The target is a GCN5-related N-acetyltransferase from Pseudomonadota.

Target sequence: MDSTDATDPDDRPDRPRLTVGPVHDAELPALVALWQACNLVMPYNDPLDDIAFARGRSHSEVLVGRLDGRPVASVMAGHDGHRGWLYYVAVDPTCRQQGLGTDIVTAGEDWLRRHGVRKVLLMIRETNTAVKAFYEKVGYNAVPRVVMERWL

Starting minibinder sequence: MKILSVKEMKEKVKDLSPKNRKAFEDEIDRYDKEGKLKDPKNPYYRNLYTALEVASKNPKIKEILKR

Here is the predicted structure of the unmutated complex.
């Protein structure tokens, strides 16, 4: 007997869901390891400095998504008094295709919504067509813009 | 990636504060009880191993977790 869709956890209403909340200190090793596995740690960035700067503020937070208590996803959500932003959106590569990317982005959006934000932005490398397609499927619109940066 | 016993995993967090050490040791024990540490290719093993490596080797994290 073939069970065609019973083995696809992403389609089931009872599929595993993230438990999301602010990062705890004991989770910092797992969070750094997650960001390393997702290639989000650059030589010129200390991820711990970024976490310390963003966590626990009225206008920003570092959220961790957990399966069975295990940190497997993250989002850094913050706003600048005008727009919301998402940074450090990560899903453990061993947990792909389970809907967790949608779950963690939704959690970031919910955090921003609760803080009065009505529009959220994020940046994607121009060549990353897979991530662009993911966000479009979630409901984001690609908007052409030039980002200008300067070190202070 | 090395194959570590439960004892070797706990050694990596021995110098943390009692609260943070207990948090890691409880997780290690739970995974062991659930059979998740039997195969180093298991995603739970890999995630735990890399978190323990960061906890034991990153000076800033060690300082935070000793509090």

All structures and binding changes described here are computed, not measured in the lab.

N20M/E27R changes two residues in binder helix 2, where N20 grazes target A26 and E27 grazes target G69. For this variant, binding is predicted to be far worse. No reliable binding pose emerges. Such light contacts do not explain the loss, and neither change can be blamed alone. The starting design stays.

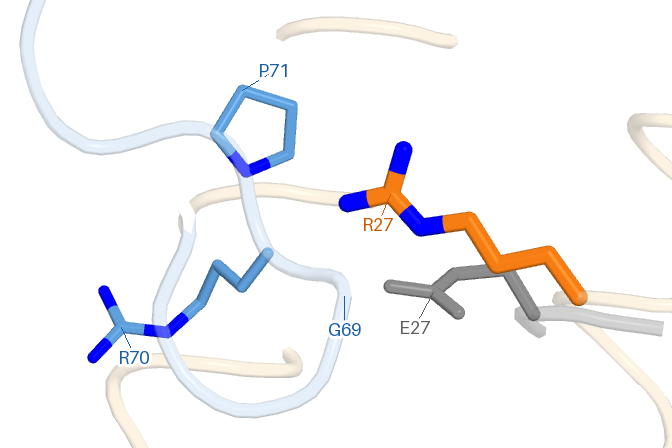
E27R near target G69, R70 and P71, with the old side chain in gray, the new one in orange and target residues in blue. Only one of the repeated predictions is pictured each time, with dashes for its possible hydrogen bonds; the discussion ignores those that don't recur across predictions.

A51E replaces an alanine in binder helix 3 that rests against target P29 and A30. With this change, predicted binding goes down sharply, and the model cannot place the binder with confidence. A long, charged side chain probably fits poorly against this close, nonpolar stretch of target helix. The change is dropped.

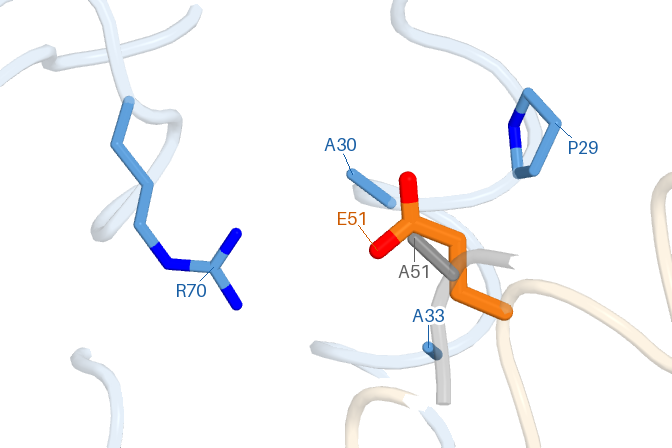
A51E with target P29, A30, A33 and R70.

T50M/A55I also alters helix 3, where T50 brushes target A33 and A55 packs against target P29. Predicted affinity improves. M50 still only brushes A33, I55 keeps the P29 contact, and binder F24 gains packing on target A26. Isoleucine may cover the proline ring more fully than alanine, though the two changes cannot be credited separately. This becomes the best design so far.

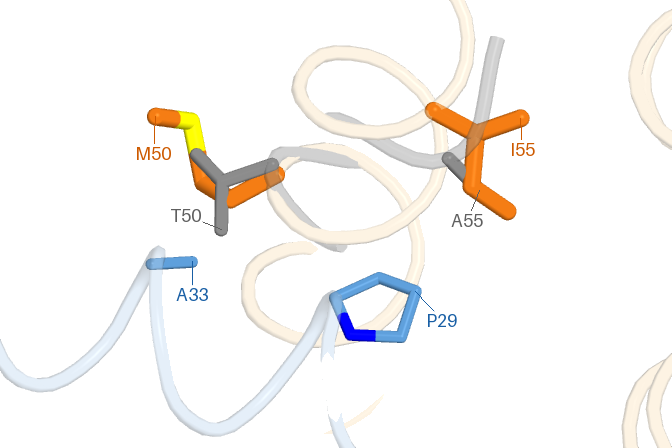
A55I and T50M with target P29 and A33.

A51E is now made on the T50M/A55I background, again replacing the alanine against target P29 and A30. The variant is predicted to bind far worse. This time there is a pose, with E51 on the same two residues, but binder F24 loses target A26 and P29. Small gains elsewhere do not make up for it. The glutamate likely crowds the interface, so A51 stays.

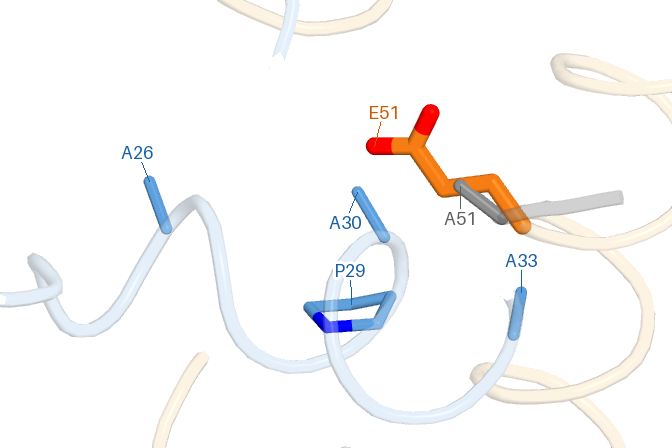
A51E with target A26, P29, A30 and A33.

N47F replaces a helix 3 asparagine that lies against target R70 and hydrogen-bonds to target D92. If you make this change, predicted binding goes down. F47 packs on target A30, R70 and P71 but cannot form the hydrogen bond, and binder Y44 loses contact with target D68. A small polar residue seems to suit this charged patch better than a large ring. N47 is kept.

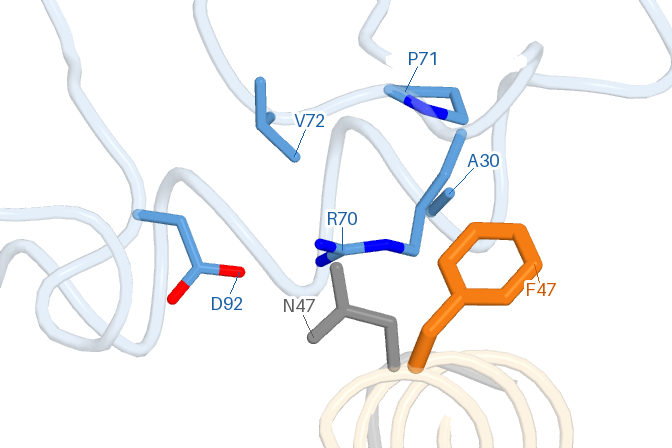
N47F with target A30, R70, P71, V72 and D92.

N47D/I61L changes the same asparagine along with I61, which packs from binder helix 4 onto target P29, V32 and L48. Predicted affinity is essentially unaltered. D47 forms a salt bridge with target R70 but sits near the like charge of D92, effects that may cancel. L61 keeps P29 and L48 and trades V32 for L28, staying on nonpolar surface. The pair is not carried forward.

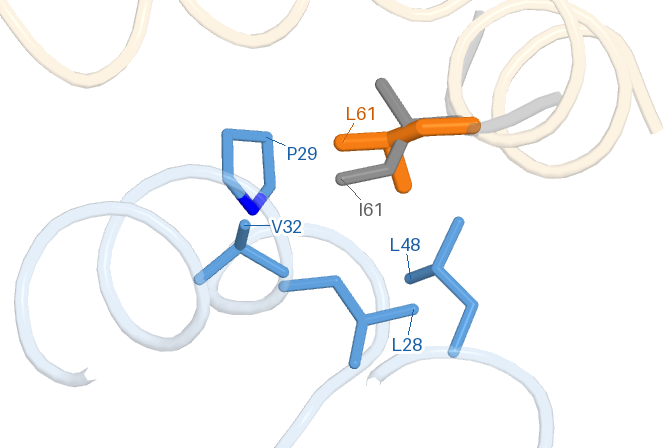
I61L with target L28, P29, V32 and L48.

A23I enlarges a helix 2 residue that only just reaches target A26. This variant is predicted to bind better. I23 packs against A26, and binder I64 picks up contact with target D25. The larger nonpolar side chain probably closes a gap that alanine leaves open. A23I joins T50M/A55I in the best design so far.

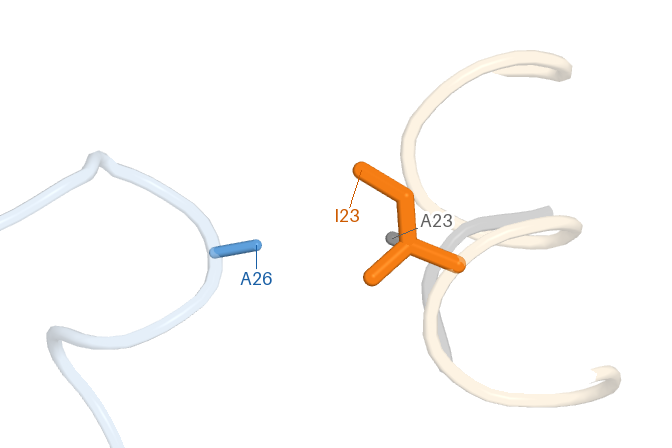
A23I with target A26.

K60F/I61T changes neighbors in helix 4. K60 forms salt bridges with target D46 and D49 and lies along L48, while I61 covers target P29, V32 and L48. With both changes, predicted binding drops steeply. The binder adopts a different pose, in which F60 has no stable contact and T61 retains only P29. Losing charge pairing and nonpolar packing together probably unseats this helix. Neither change is kept.

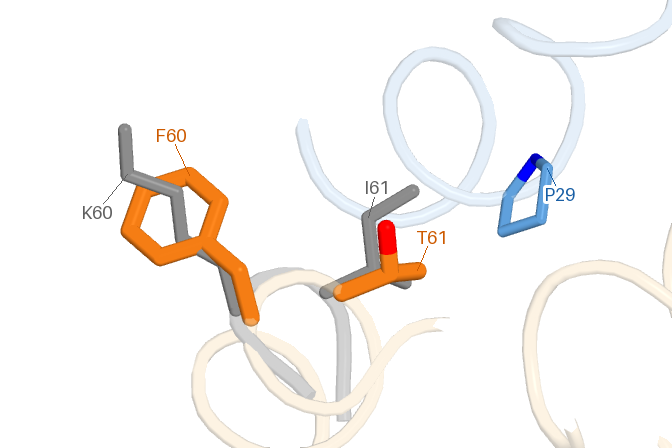
I61T and K60F with target P29, the old binder laid onto the new pose.

A51R puts arginine in place of the alanine facing target P29 and A30. Predicted affinity is badly compromised. R51 touches both residues, but binder F24, R46 and N47 lose their packing on target A26, T94 and R70, respectively. Since either charge fares poorly here, the likely problem is bulk, or burial of any charge, rather than its sign. A51 stays.

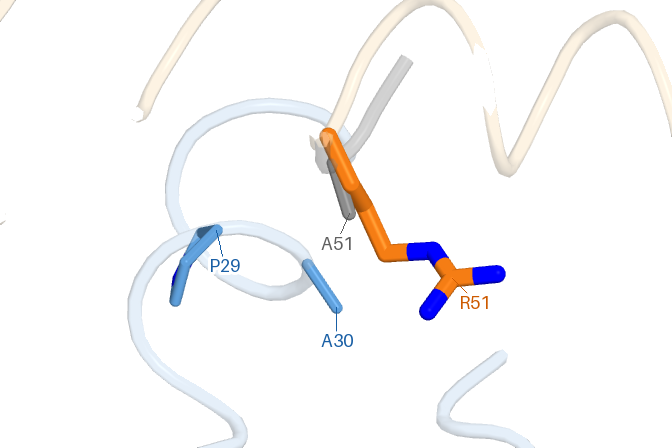
A51R with target P29 and A30.

M50L swaps the methionine that brushes target A33 for leucine. The variant is predicted to bind no differently. L50 makes the same glancing contact, which suggests that the target is indifferent between these two nonpolar side chains. M50 is retained.

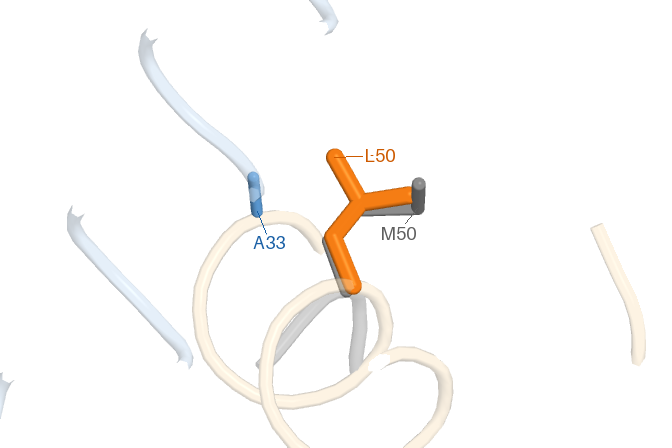
M50L with target A33.

K36R changes a binder loop lysine that forms a salt bridge with target D68. If you make this change, predicted binding stays put. R36 forms the same bridge, so either positive side chain appears to serve. The best design so far keeps K36.

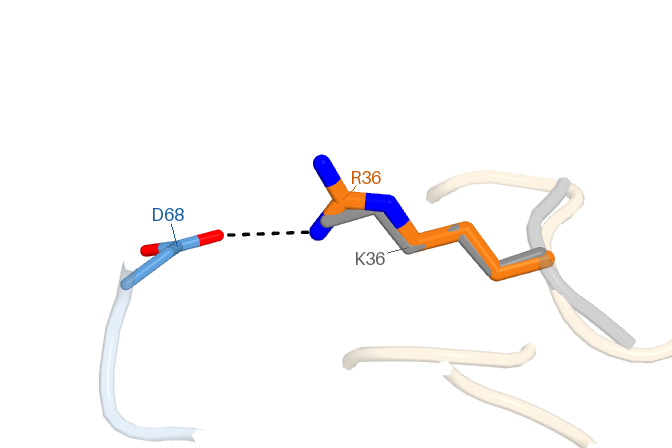
K36R with target D68.

R46Y/I64K changes helices 3 and 4. Binder R46 forms a salt bridge with target D92 and both hydrogen-bonds to and packs on T94, while I64 packs on target D25 and L28. Predicted affinity is much reduced. Y46 makes no lasting contact. K64 keeps L28 and pairs with D25, but comes close to the positive charge of target R55. Lost contacts at 46, repulsion at 64 or both could be responsible, and new hydrogen bonds from binder Y44 and N47 do not compensate. The pair is dropped.

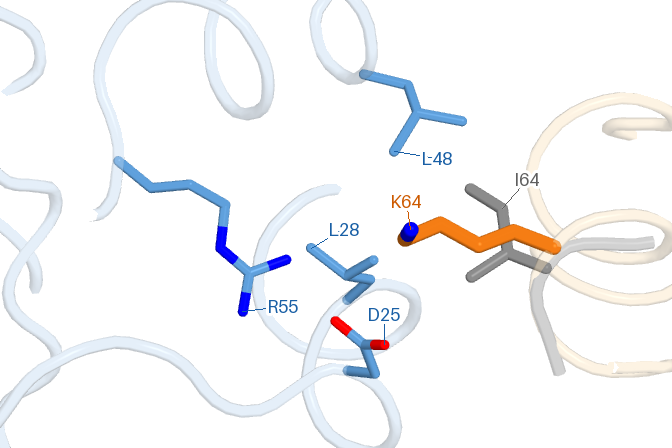
I64K with target D25, L28, L48 and R55.

K36D reverses the charge of the loop residue paired with target D68. This variant is predicted to bind worse. D36 has no steady partner, and binder F24 loses its packing on target A26. Beyond removing the bridge, the aspartate may be repelled by D68, which already has binder E34 nearby. K36 stays.

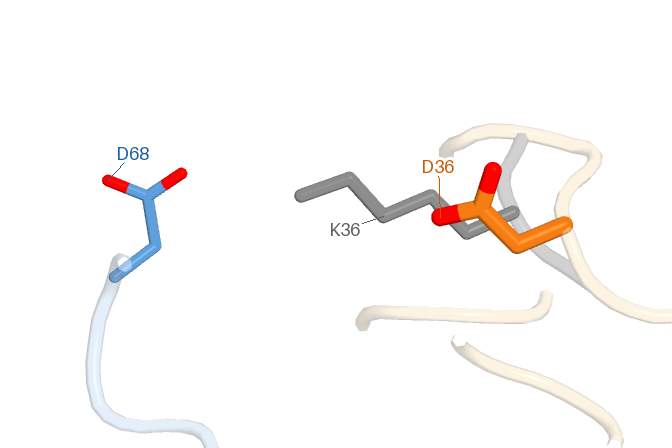
K36D with target D68.

L65A shortens a helix 4 leucine that packs on target D25 and P29. With this change, predicted binding falls sharply, and no trustworthy pose is found. Alanine is probably too short to cover the proline from here, and this single change points to L65 as an anchor. The leucine is kept.

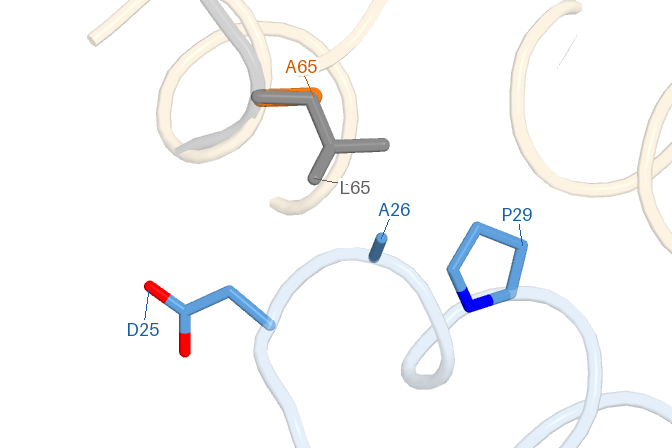
L65A with target D25, A26 and P29, the variant laid onto the earlier design's pose.

K60L/L65I changes the lysine that bridges target D46 and D49 and the leucine on target D25 and P29. Predicted affinity is severely compromised, with no dependable pose. Leucine at 60 cannot form salt bridges, and isoleucine at 65 branches closer to the backbone, which may spoil the fit. Their shares of the loss are unknown, and neither is carried forward.

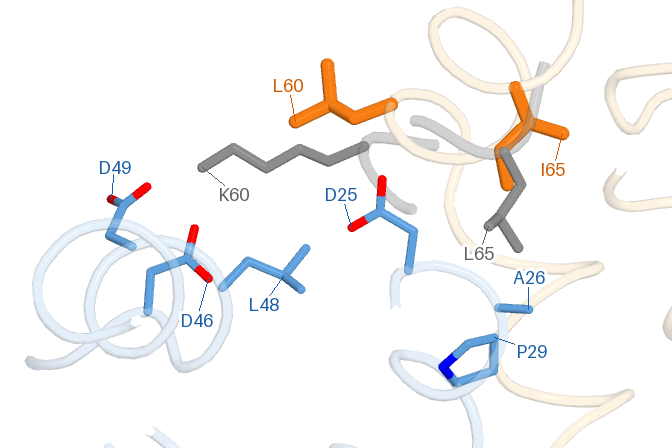
K60L and L65I with target D25, A26, P29, D46, L48 and D49, the variant laid onto the earlier design's pose.

K60M changes only the lysine, which contacts target D46, D49 and L48. The variant is predicted to bind worse. M60 preserves the packing on L48 but loses both salt bridges. Because methionine is similar in length and uncharged, this suggests that the positive charge itself matters, consistent with both earlier variants at this position. K60 stays.

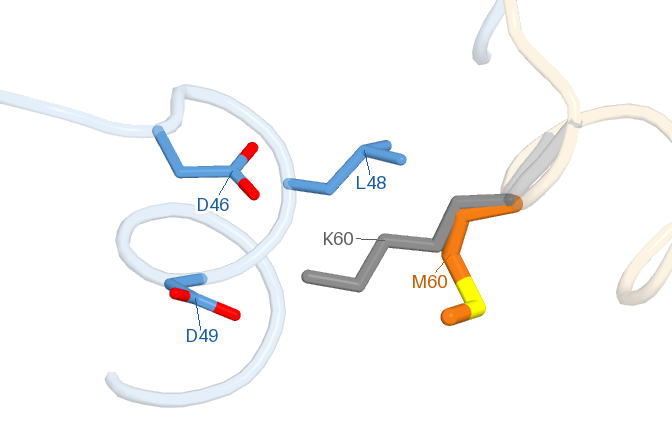
K60M with target D46, L48 and D49.

K36M/R46K changes the lysine paired with target D68 and the arginine that engages target D92 and T94. If you make both changes, predicted binding holds about level. M36 has no steady contact, K46 only grazes T94, and binder Y44 gains a hydrogen bond to D68. Both salt bridges therefore seem dispensable, unless the new bond offsets them, and the loss with K36D may owe more to the added negative charge. The pair is not adopted.

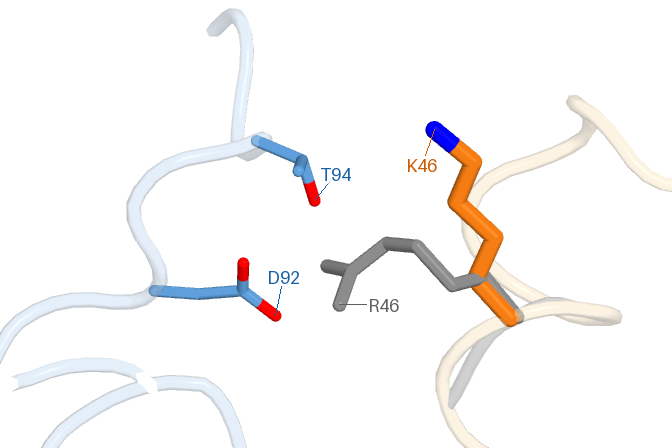
R46K with target D92 and T94.

Y44F/I61G removes the hydroxyl from a helix 3 tyrosine lying against target R70, and the whole side chain that packs on target P29, V32 and L48. Predicted affinity is far lower, and the binder has no reliable pose. Glycine strips away nonpolar packing and tends to destabilize helices, so it is the likelier cause, though Y44F is not tested alone. Both changes are dropped.

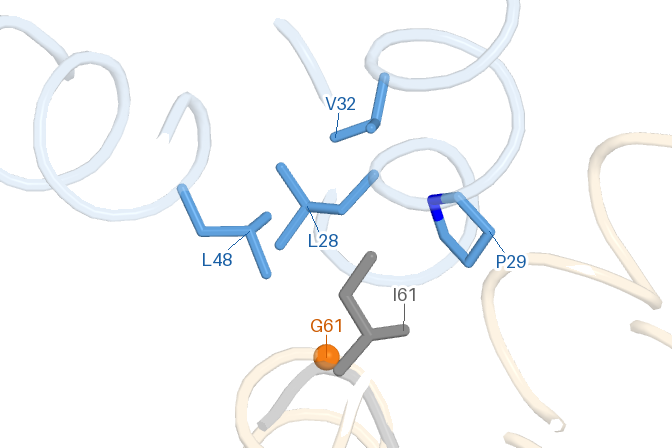
I61G with target L28, P29, V32 and L48.

The best design overall is A23I/T50M/A55I, which has a confidently modelled interface and is predicted to bind far better than the starting design.

Final sequence: MKILSVKEMKEKVKDLSPKNRKIFEDEIDRYDKEGKLKDPKNPYYRNLYMALEVISKNPKIKEILKR

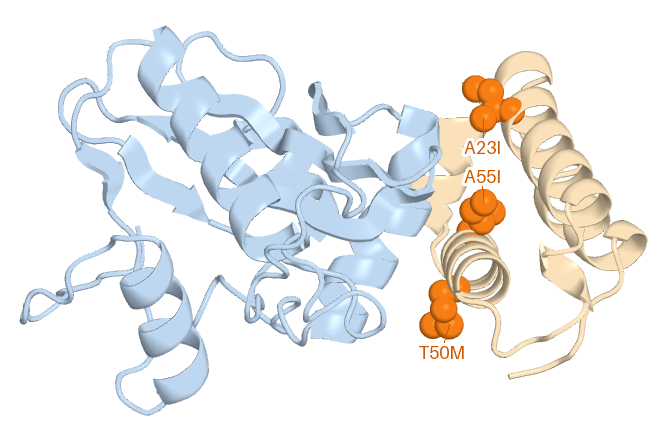
The final complex, with the target in pale blue, the binder in pale orange and the side chains that differ from the start as orange spheres.

The predictions favor close nonpolar packing on the target helix that runs through A26, P29, A30, V32 and A33. Target P29 is the center, surrounded by binder A51, V54, I55, I61 and L65. Side-chain size has to match the space: position 51 favors alanine over long charged residues, while 23 gains from isoleucine on target A26. Isoleucine at 55 helps as part of a pair with M50, where leucine does equally well. Position 65 favors leucine, and 61 favors isoleucine or leucine, with threonine and glycine appearing only in double variants that fare very poorly.

Around this core, the predictions favor lysine at binder 60 to pair with target D46 and D49, and a small polar residue at 47 between target R70 and D92. The salt bridges from binder 36 and 46 look less important. They argue against a negative charge at 36, a large ring at 47, an uncharged residue at 60, charged bulk at 51 and shortening L65. The combinations N20M/E27R and R46Y/I64K are also disfavored, although the responsible change in each remains uncertain.